The target was the two component regulator with propeller domain from Edaphobacter modestus.

Target sequence: MWFATRDGLNRYDGNAFVVYKNSPNDSGSLSSNFLQDLMQDDHGYLWIATNTGANKFDPETERCTRYVHDPDNPNTLGGASVKSIAQDNRGSFWFGTEDSGLDKVDPRTGTFTHYRNDSDGQFVGRIIELIEDTHREIWFVGERGLFHLNQQTGHFPSCNQDWHQRRQCV

Starting binder: MRYTDDEMLDLIEGMVRRTPSLAGVDRAAVRAQTERWLRAALAEAGGDRFEIVRQNDDIIKIRPARQDGQDEYSLPVLVILFNPKR

Backbone model:
Amino acid sequence: MWFATRDGLNRYDGNAFVVYKNSPNDSGSLSSNFLQDLMQDDHGYLWIATNTGANKFDPETERCTRYVHDPDNPNTLGGASVKSIAQDNRGSFWFGTEDSGLDKVDPRTGTFTHYRNDSDGQFVGRIIELIEDTHREIWFVGERGLFHLNQQTGHFPSCNQDWHQRRQCV
Amino acid sequence: MRYTDDEMLDLIEGMVRRTPSLAGVDRAAVRAQTERWLRAALAEAGGDRFEIVRQNDDIIKIRPARQDGQDEYSLPVLVILFNPKR
Repeated sequence: MWFATRDGLNRYDGNAFVVYKNSPNDSGSLSSNFLQDLMQDDHGYLWIATNTGANKFDPETERCTRYVHDPDNPNTLGGASVKSIAQDNRGSFWFGTEDSGLDKVDPRTGTFTHYRNDSDGQFVGRIIELIEDTHREIWFVGERGLFHLNQQTGHFPSCNQDWHQRRQCV
Repeated sequence: MRYTDDEMLDLIEGMVRRTPSLAGVDRAAVRAQTERWLRAALAEAGGDRFEIVRQNDDIIKIRPARQDGQDEYSLPVLVILFNPKR
């Protein structure tokens, strides 16, 4: 059992808790103790959203690969604070950022794609949460409402501003 | 009783630590027991300040309850994953 908290990552195996925190001198530790989301991918790695980036945590080695924003490198996260993480049905990861839209990463190549605008050219706004429905379709909830992620293209076919559709996914 | 977010997490963690070994226990039973403890902890800590959100069979989130005039849900204070693949 895993717990993402505002003060690190905890593992409970039925007997003991093991606590994982940021260590500034250890690049294989969490990027921050302030954890905002937790998911497990299809390979058993944990993906951890923080206020300073995302982390891929290997439960066997207990080590993180950090995905952090570098403003001088466009092949990194588009923003520092990651609110939510989801994996699409093609194995790519999506990061909902506080102020920079969505980022997609292919974990095999490390290539980032940034999605800031909808199909009408409007900024998608603050991302609050990525949600997987019962059909493994990904939606994101933000300040502009609810958007459906097209997993075949990684693009939104249209901006949905229908207030009632926001409630259907939350 | 007024609990801070950290005190809430400490209370929940303390309840989980008092659980006997979960080895060989059915996953649905562990989840149901954890949900019962979470509800008891939230009731003790001051009622409706927090809500439990079930995202799927593997994940439970606890977040501050949505307040009047708030356009969006607050960030989770705790995310629990029940199905480690390793």

All structures and outcomes here were computed, with each change judged from a predicted interface and nothing measured.

## Round 1

The binder first received Arg17→Gln + Arg63→Met + Phe82→Leu. Arg17 had no steady partner, Arg63 formed a salt bridge with target Glu129, and Phe82 lay against target Met1. The result was predicted to bind as well as the starting design, which remained the reference. Leu82 still met Met1, and the lost salt bridge seemed dispensable in this combination.

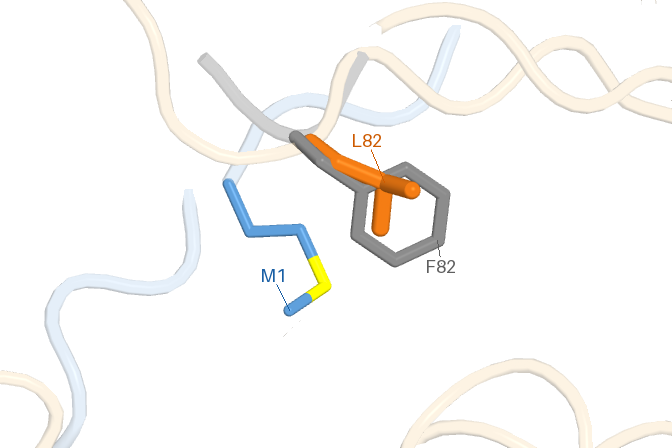
Phe82→Leu beside target Met1, with the old side chain gray, the new one orange and target residues blue. Here and below, any dashes link polar atoms that lie close in one sampled model; the text follows the consensus of the predictions, so the two can differ.

## Round 2

In Arg17→Ala + Glu72→Lys + Lys85→Pro, loop residue Glu72 had touched target Ile128, and Lys85 had hydrogen-bonded to target Gln40 and Asp41. The modelled interface bound no differently. Lys72 lost its contact, while Pro85 settled against target Trp2 and Pro59, perhaps compensating for the missing hydrogen bonds.

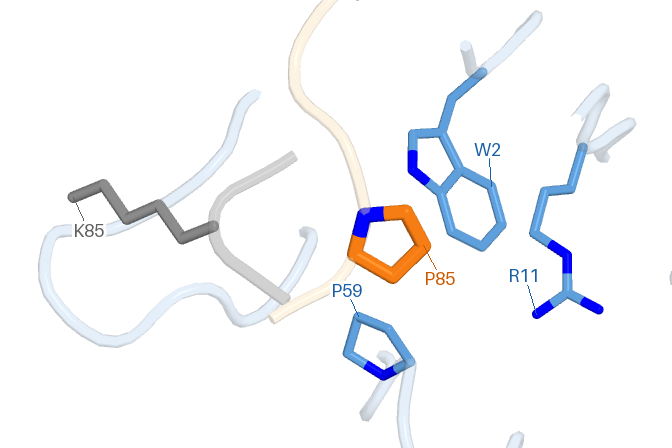
Lys85→Pro with target Trp2, Arg11 and Pro59.

## Round 3

Leu38→Ile + Val79→Thr changed a helix residue without steady target contact and a third-strand residue that paired with target Ala4 and touched target Leu38. The prediction was affinity-neutral. Threonine, branched and sized like valine, preserved both the pairing and the packing.

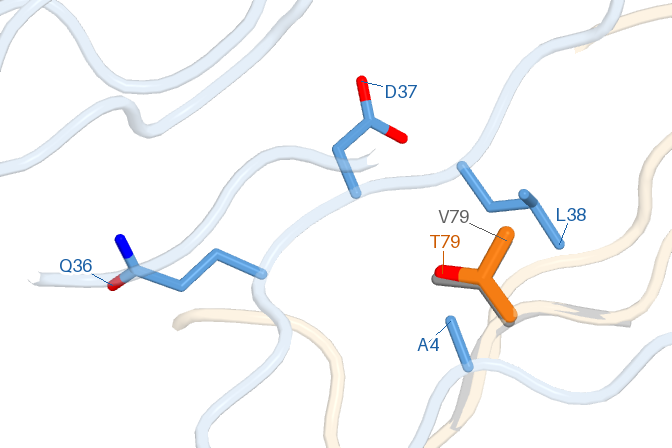
Val79→Thr with target Ala4, Gln36, Asp37 and Leu38.

## Round 4

Lys61→Met + Glu72→Tyr + Lys85→Glu altered both loop positions from round 2, plus a second-strand lysine salt-bridged to target Asp37 and Glu129. Predicted binding moved downward. No reliable pose emerged, so the cause was uncertain, though methionine could not have supplied the charge that suited those carboxylates.

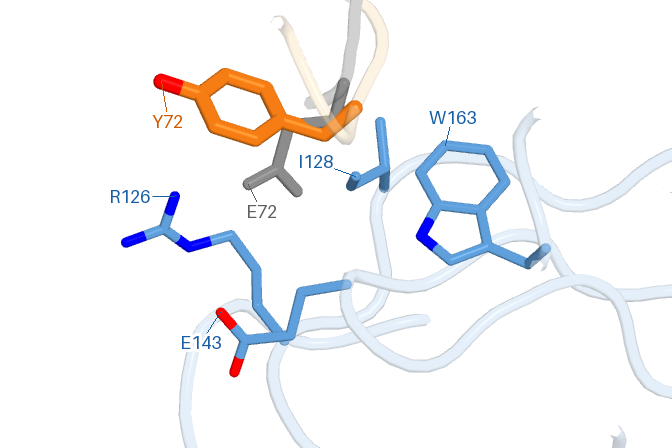
Glu72→Tyr with target Arg126, Ile128, Glu143 and Trp163.

## Round 5

Arg17→Tyr + Glu72→Tyr + Val79→Tyr put aromatic rings at an unengaged helix position, the loop contact with target Ile128 and the strand contact with target Leu38. The predicted interaction became far weaker. The model could not place the binder confidently. Crowding of the paired strands by Tyr79 was plausible but was not tested alone.

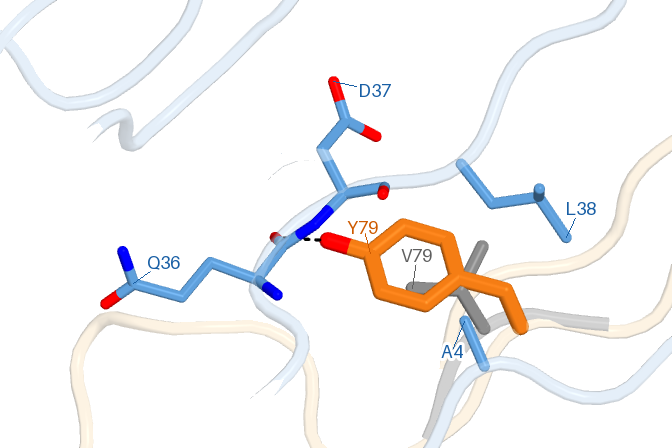
Val79→Tyr with target Ala4, Gln36, Asp37 and Leu38.

## Round 6

Lys61→Gly + Lys85→Asp replaced the lysines facing target Asp37 and Glu129 and target Gln40 and Asp41, respectively. Here predicted binding dropped sharply, again without a dependable pose. Both changes made the binder more negative beside acidic target residues, and glycine may also have loosened the second strand.

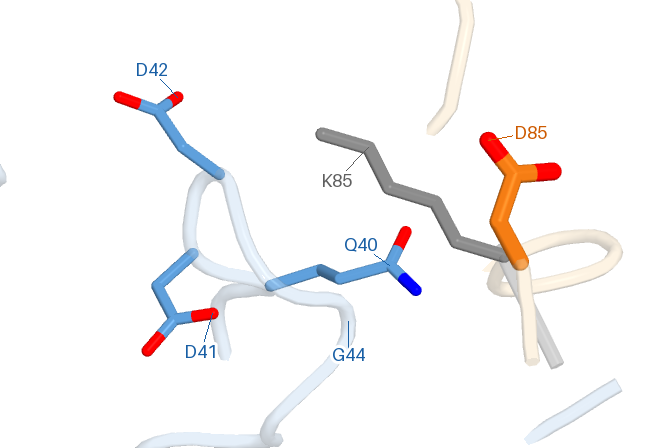
Lys85→Asp with target Gln40, Asp41, Asp42 and Gly44.

## Round 7

Glu72→Leu + Leu78→Ile changed the binder's contacts with target Ile128 and Phe3. The pair yielded a tighter predicted binder, which became the reference. Leu72 only grazed Ile128, and Ile78 only brushed target Ala4. Elsewhere, binder Arg54 gained salt bridges to target Asp37 and Glu129. The benefit may therefore have been indirect, perhaps through isoleucine's preference for strands.

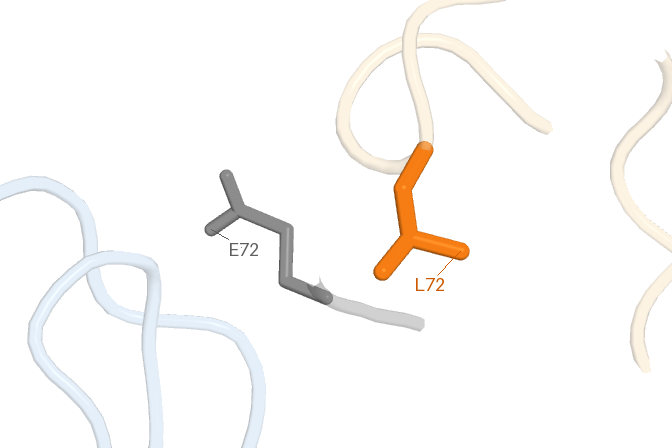
Glu72→Leu, with no target residue near enough to be drawn.

## Round 8

Pro20→Ile + Pro76→Tyr + Phe82→Val changed loop residues that had skimmed target Tyr12 and Gly14, rested on target Arg6 and covered target Met1, respectively. The modelled interface bound worse, and the pose shifted. Ile20 packed more closely and Tyr76 made a backbone hydrogen bond to Arg6, but Val82 scarcely reached Met1. Reduced coverage there, or the loss of proline rigidity, may have outweighed the gains.

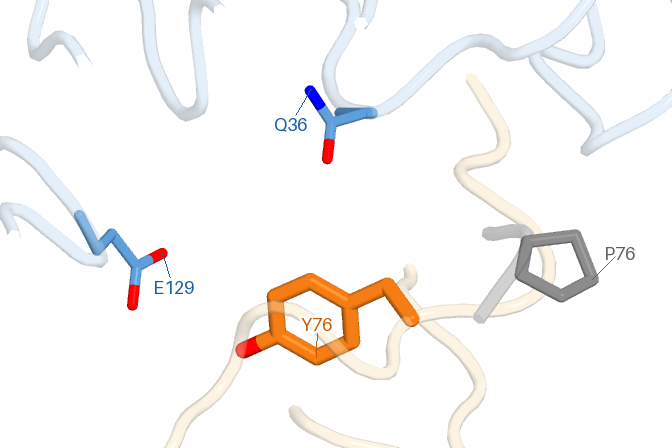
Pro76→Tyr with target Gln36 and Glu129.

## Round 9

In Asp6→Gln + Leu72→His + Ile78→Arg, Asp6 had been salt-bridged to target Arg6, while the other two had lightly touched target Ile128 and Ala4. The prediction classed this as strongly affinity-reducing. With no trustworthy pose, I could only suspect the lost charge pair or the long, charged arginine in a hydrophobic strand.

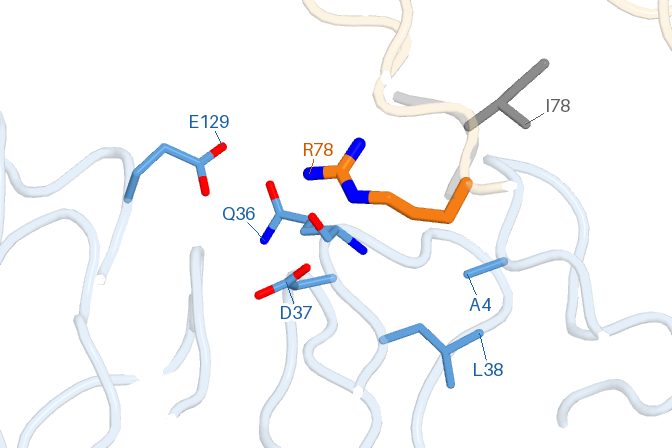
Ile78→Arg with target Ala4, Gln36, Asp37, Leu38 and Glu129.

## Round 10

Arg54→Lys + Val79→Thr altered the first-strand arginine bridging target Asp37 and Glu129 and the valine paired with target Ala4. Computed binding went down. Thr79 kept its pairing, but Lys54 found no steady partner. Since threonine had been tolerated in round 3, albeit in an earlier background, the likelier cause was losing arginine's reach and broad guanidinium group.

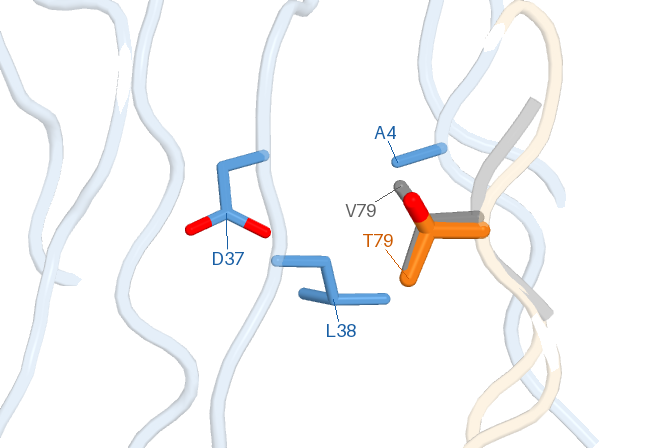
Val79→Thr with target Ala4, Asp37 and Leu38.

## Round 11

Asp6→Glu + Thr19→Ile changed the partner of target Arg6 and a loop residue that touched target Met1 and hydrogen-bonded to target Tyr12. The predicted interaction was neither stronger nor weaker. Both new residues made only faint contact, but binder Ile12 and Val16 picked up target Phe3 and Tyr12, possibly balancing the loss.

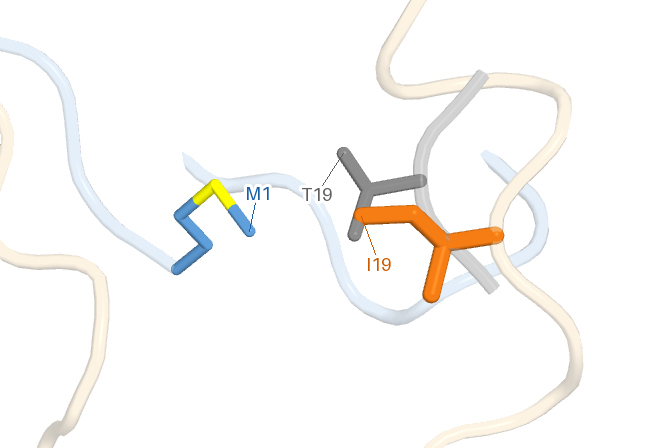
Thr19→Ile beside target Met1.

## Round 12

In Glu13→Ala + Leu81→Phe, Glu13 had grazed target Thr5 and Asn10, and Leu81 had paired with target Trp2 and touched target Gln40. Here the substitutions lowered predicted binding. Ala13 met target Phe17, and Phe81 additionally reached target Leu38 and Leu46. However, binder Lys61 and Val77 lost their hold on target Gln36, suggesting that the extra bulk may have disturbed the strands' fit.

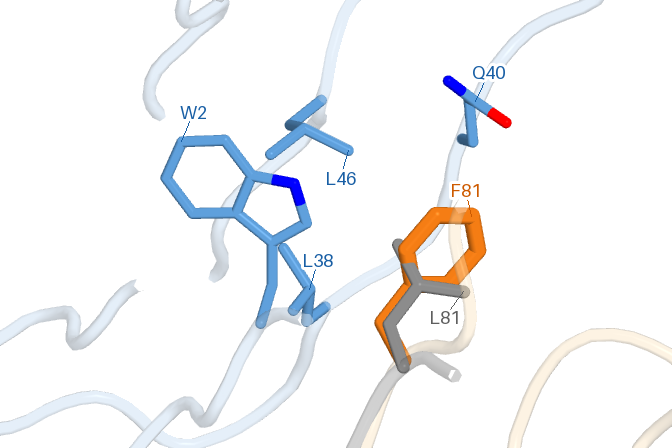
Leu81→Phe with target Trp2, Leu38, Gln40 and Leu46.

## Round 13

Ile59→Val + Asp71→Phe replaced a strand residue lightly touching target Leu38 and Met39 and a loop residue salt-bridged to target Arg126. This gave a looser predicted binder. Val59 lost contact, while Phe71 lay against target Ile128, Val141 and Trp163. That packing apparently did not repay the salt bridges lost at both position 71 and binder Arg54.

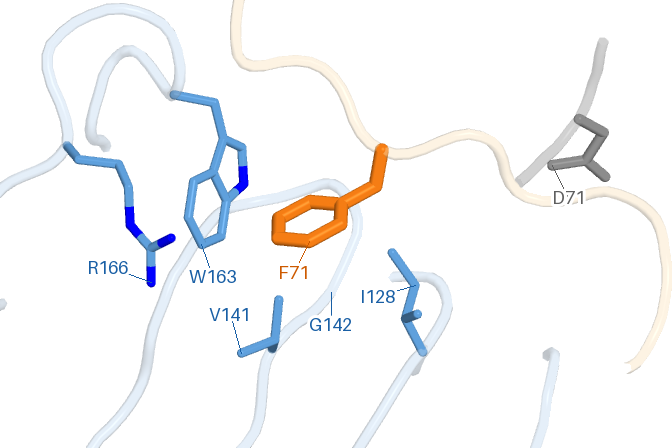
Asp71→Phe with target Ile128, Val141, Trp163 and Arg166.

## Round 14

In Glu13→Gln + Ala23→Thr + Lys61→Val, the first two positions had marginal contacts, whereas Lys61 engaged target Asp37, Glu129 and the Gln36 backbone. The interface was predicted to bind worse. Gln13 met target Phe17, but Thr23 and Val61 had no steady partners. Every variant lacking Lys61 had lost ground, implicating its charge, although it was never changed alone.

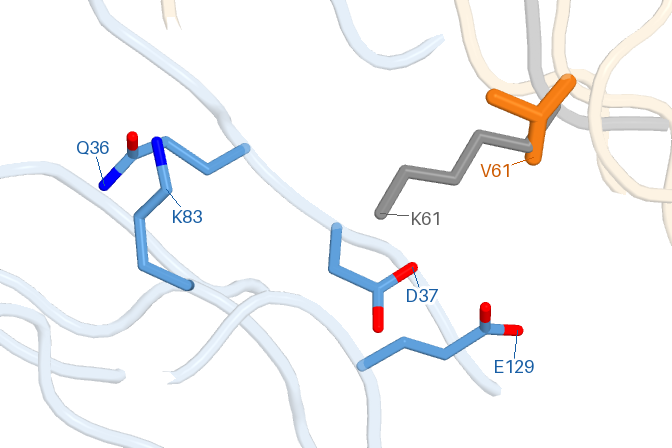
Lys61→Val with target Gln36, Asp37, Lys83 and Glu129.

## Round 15

Arg17→Tyr + Lys85→His + Arg86→Leu changed a helix residue now touching target Asn10 and Phe17, and the tail beside target Gln40 and Gly44. The variant was affinity-neutral in the model. Tyr17 lost contact and Leu86 remained peripheral. His85 kept the backbone hydrogen bond to Gln40, which evidently did not require lysine.

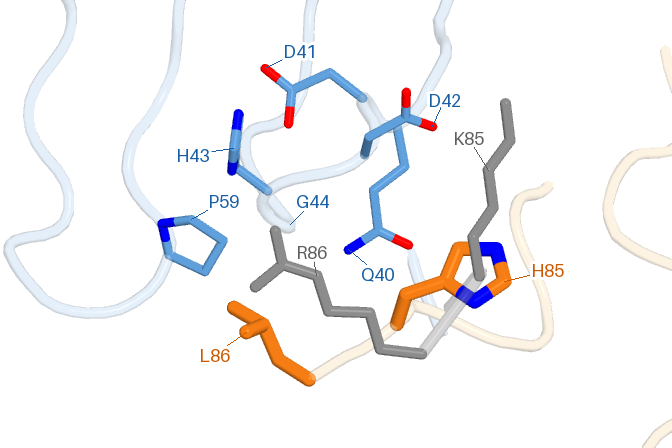
Lys85→His + Arg86→Leu with target Gln40, Asp41, Asp42, His43 and Gly44.

## Round 16

Pro20→Val + Pro84→Lys removed prolines that had brushed target Tyr12 and Gly14, and target Gln40, respectively. Predicted binding moved downward. Val20 packed against target Met1 and Tyr12, and Lys84 still only skimmed Gln40, while binder Thr19 and Lys61 lost hydrogen bonds. As in round 8, the prolines may have mattered mainly for loop shape.

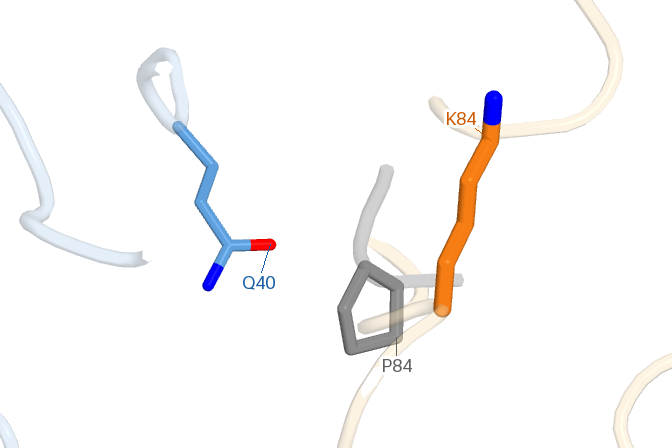
Pro84→Lys beside target Gln40.

## Round 17

Val25→Ile + Trp37→Phe + Leu72→Glu changed a loop residue and a second-helix residue, neither in steady target contact, and restored the original glutamate near target Ile128. The predicted interaction became far stronger, and this design became the reference.

The pose shifted, bringing Ile25 onto target Tyr12 and Phe37 onto target Phe3, Thr5 and Asn10. Glu72 regained Ile128, and binder Val30 met target Met1 and Tyr12. The smaller ring at 37 may have let the second helix settle onto this largely nonpolar face, though no substitution was isolated.

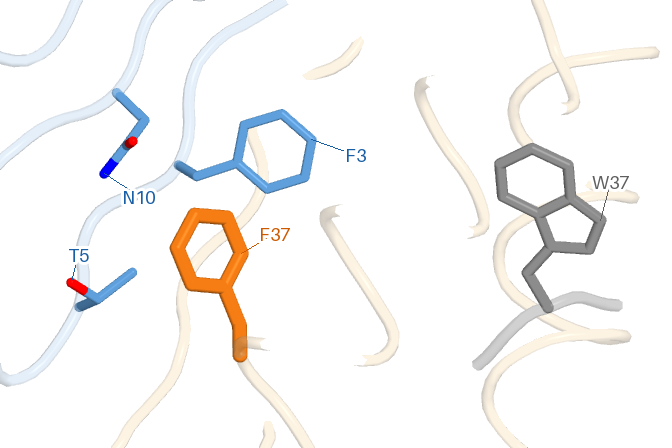
Trp37→Phe with target Phe3, Thr5 and Asn10.

## Round 18

In Ala29→Glu + Tyr73→Phe, Ala29 had grazed target Phe17. Tyr73 had nestled among target Lys83, Glu98, Arg126, Ile127 and Ile128, hydrogen-bonding to the Ile127 backbone. Here predicted binding held steady. Phe73 lost that bond but kept much of the packing, and Glu29 gained a hydrogen bond to target Tyr12, so the effects may have cancelled.

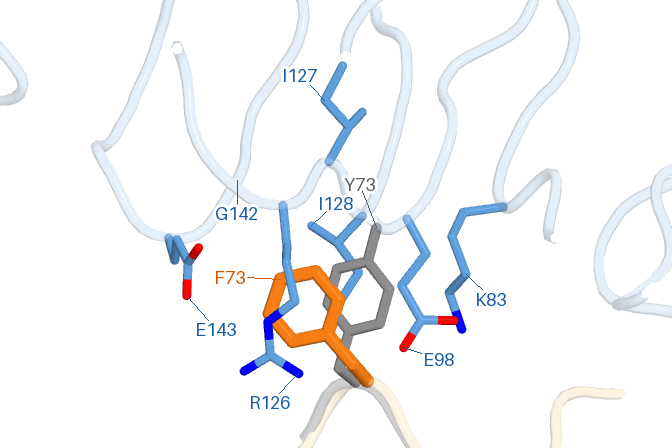
Tyr73→Phe with target Lys83, Glu98, Arg126, Ile127 and Ile128.

## What the predictions favored

The best design came from round 17. It carried Val25→Ile + Trp37→Phe + Leu78→Ile and had a confidently modelled interface, with predicted binding far above the start.

Final binder: MRYTDDEMLDLIEGMVRRTPSLAGIDRAAVRAQTERFLRAALAEAGGDRFEIVRQNDDIIKIRPARQDGQDEYSLPVIVILFNPKR

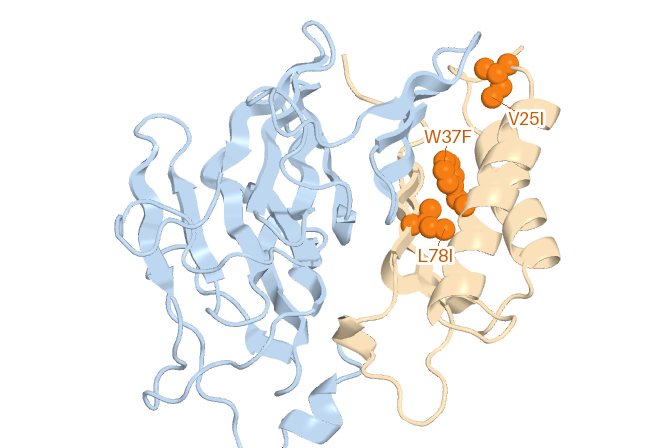
The final complex, with the target pale blue, the binder pale orange and side chains differing from the start as orange spheres.

The predictions favored a binder strand paired through Val79 and Leu81 with target Ala4 and Trp2, carrying moderately sized side chains such as isoleucine at 78 and valine or threonine at 79. Beside it, binder Ile25, Val30, Phe37 and Phe82 covered the target face formed by Met1, Phe3 and Tyr12. Target Asp37 and Glu129 were best served by arginine at binder 54 and lysine at 61, while target Arg126 was met by binder Asp71 and an aromatic ring at 73.

Binder positions 17 and 86 appeared permissive. The combinations to avoid, on these predictions, removed the Arg54, Lys61 or Asp71 charge pairs, put bulky residues into the pairing strand, replaced the prolines at 20, 76 or 84, or made position 85 acidic.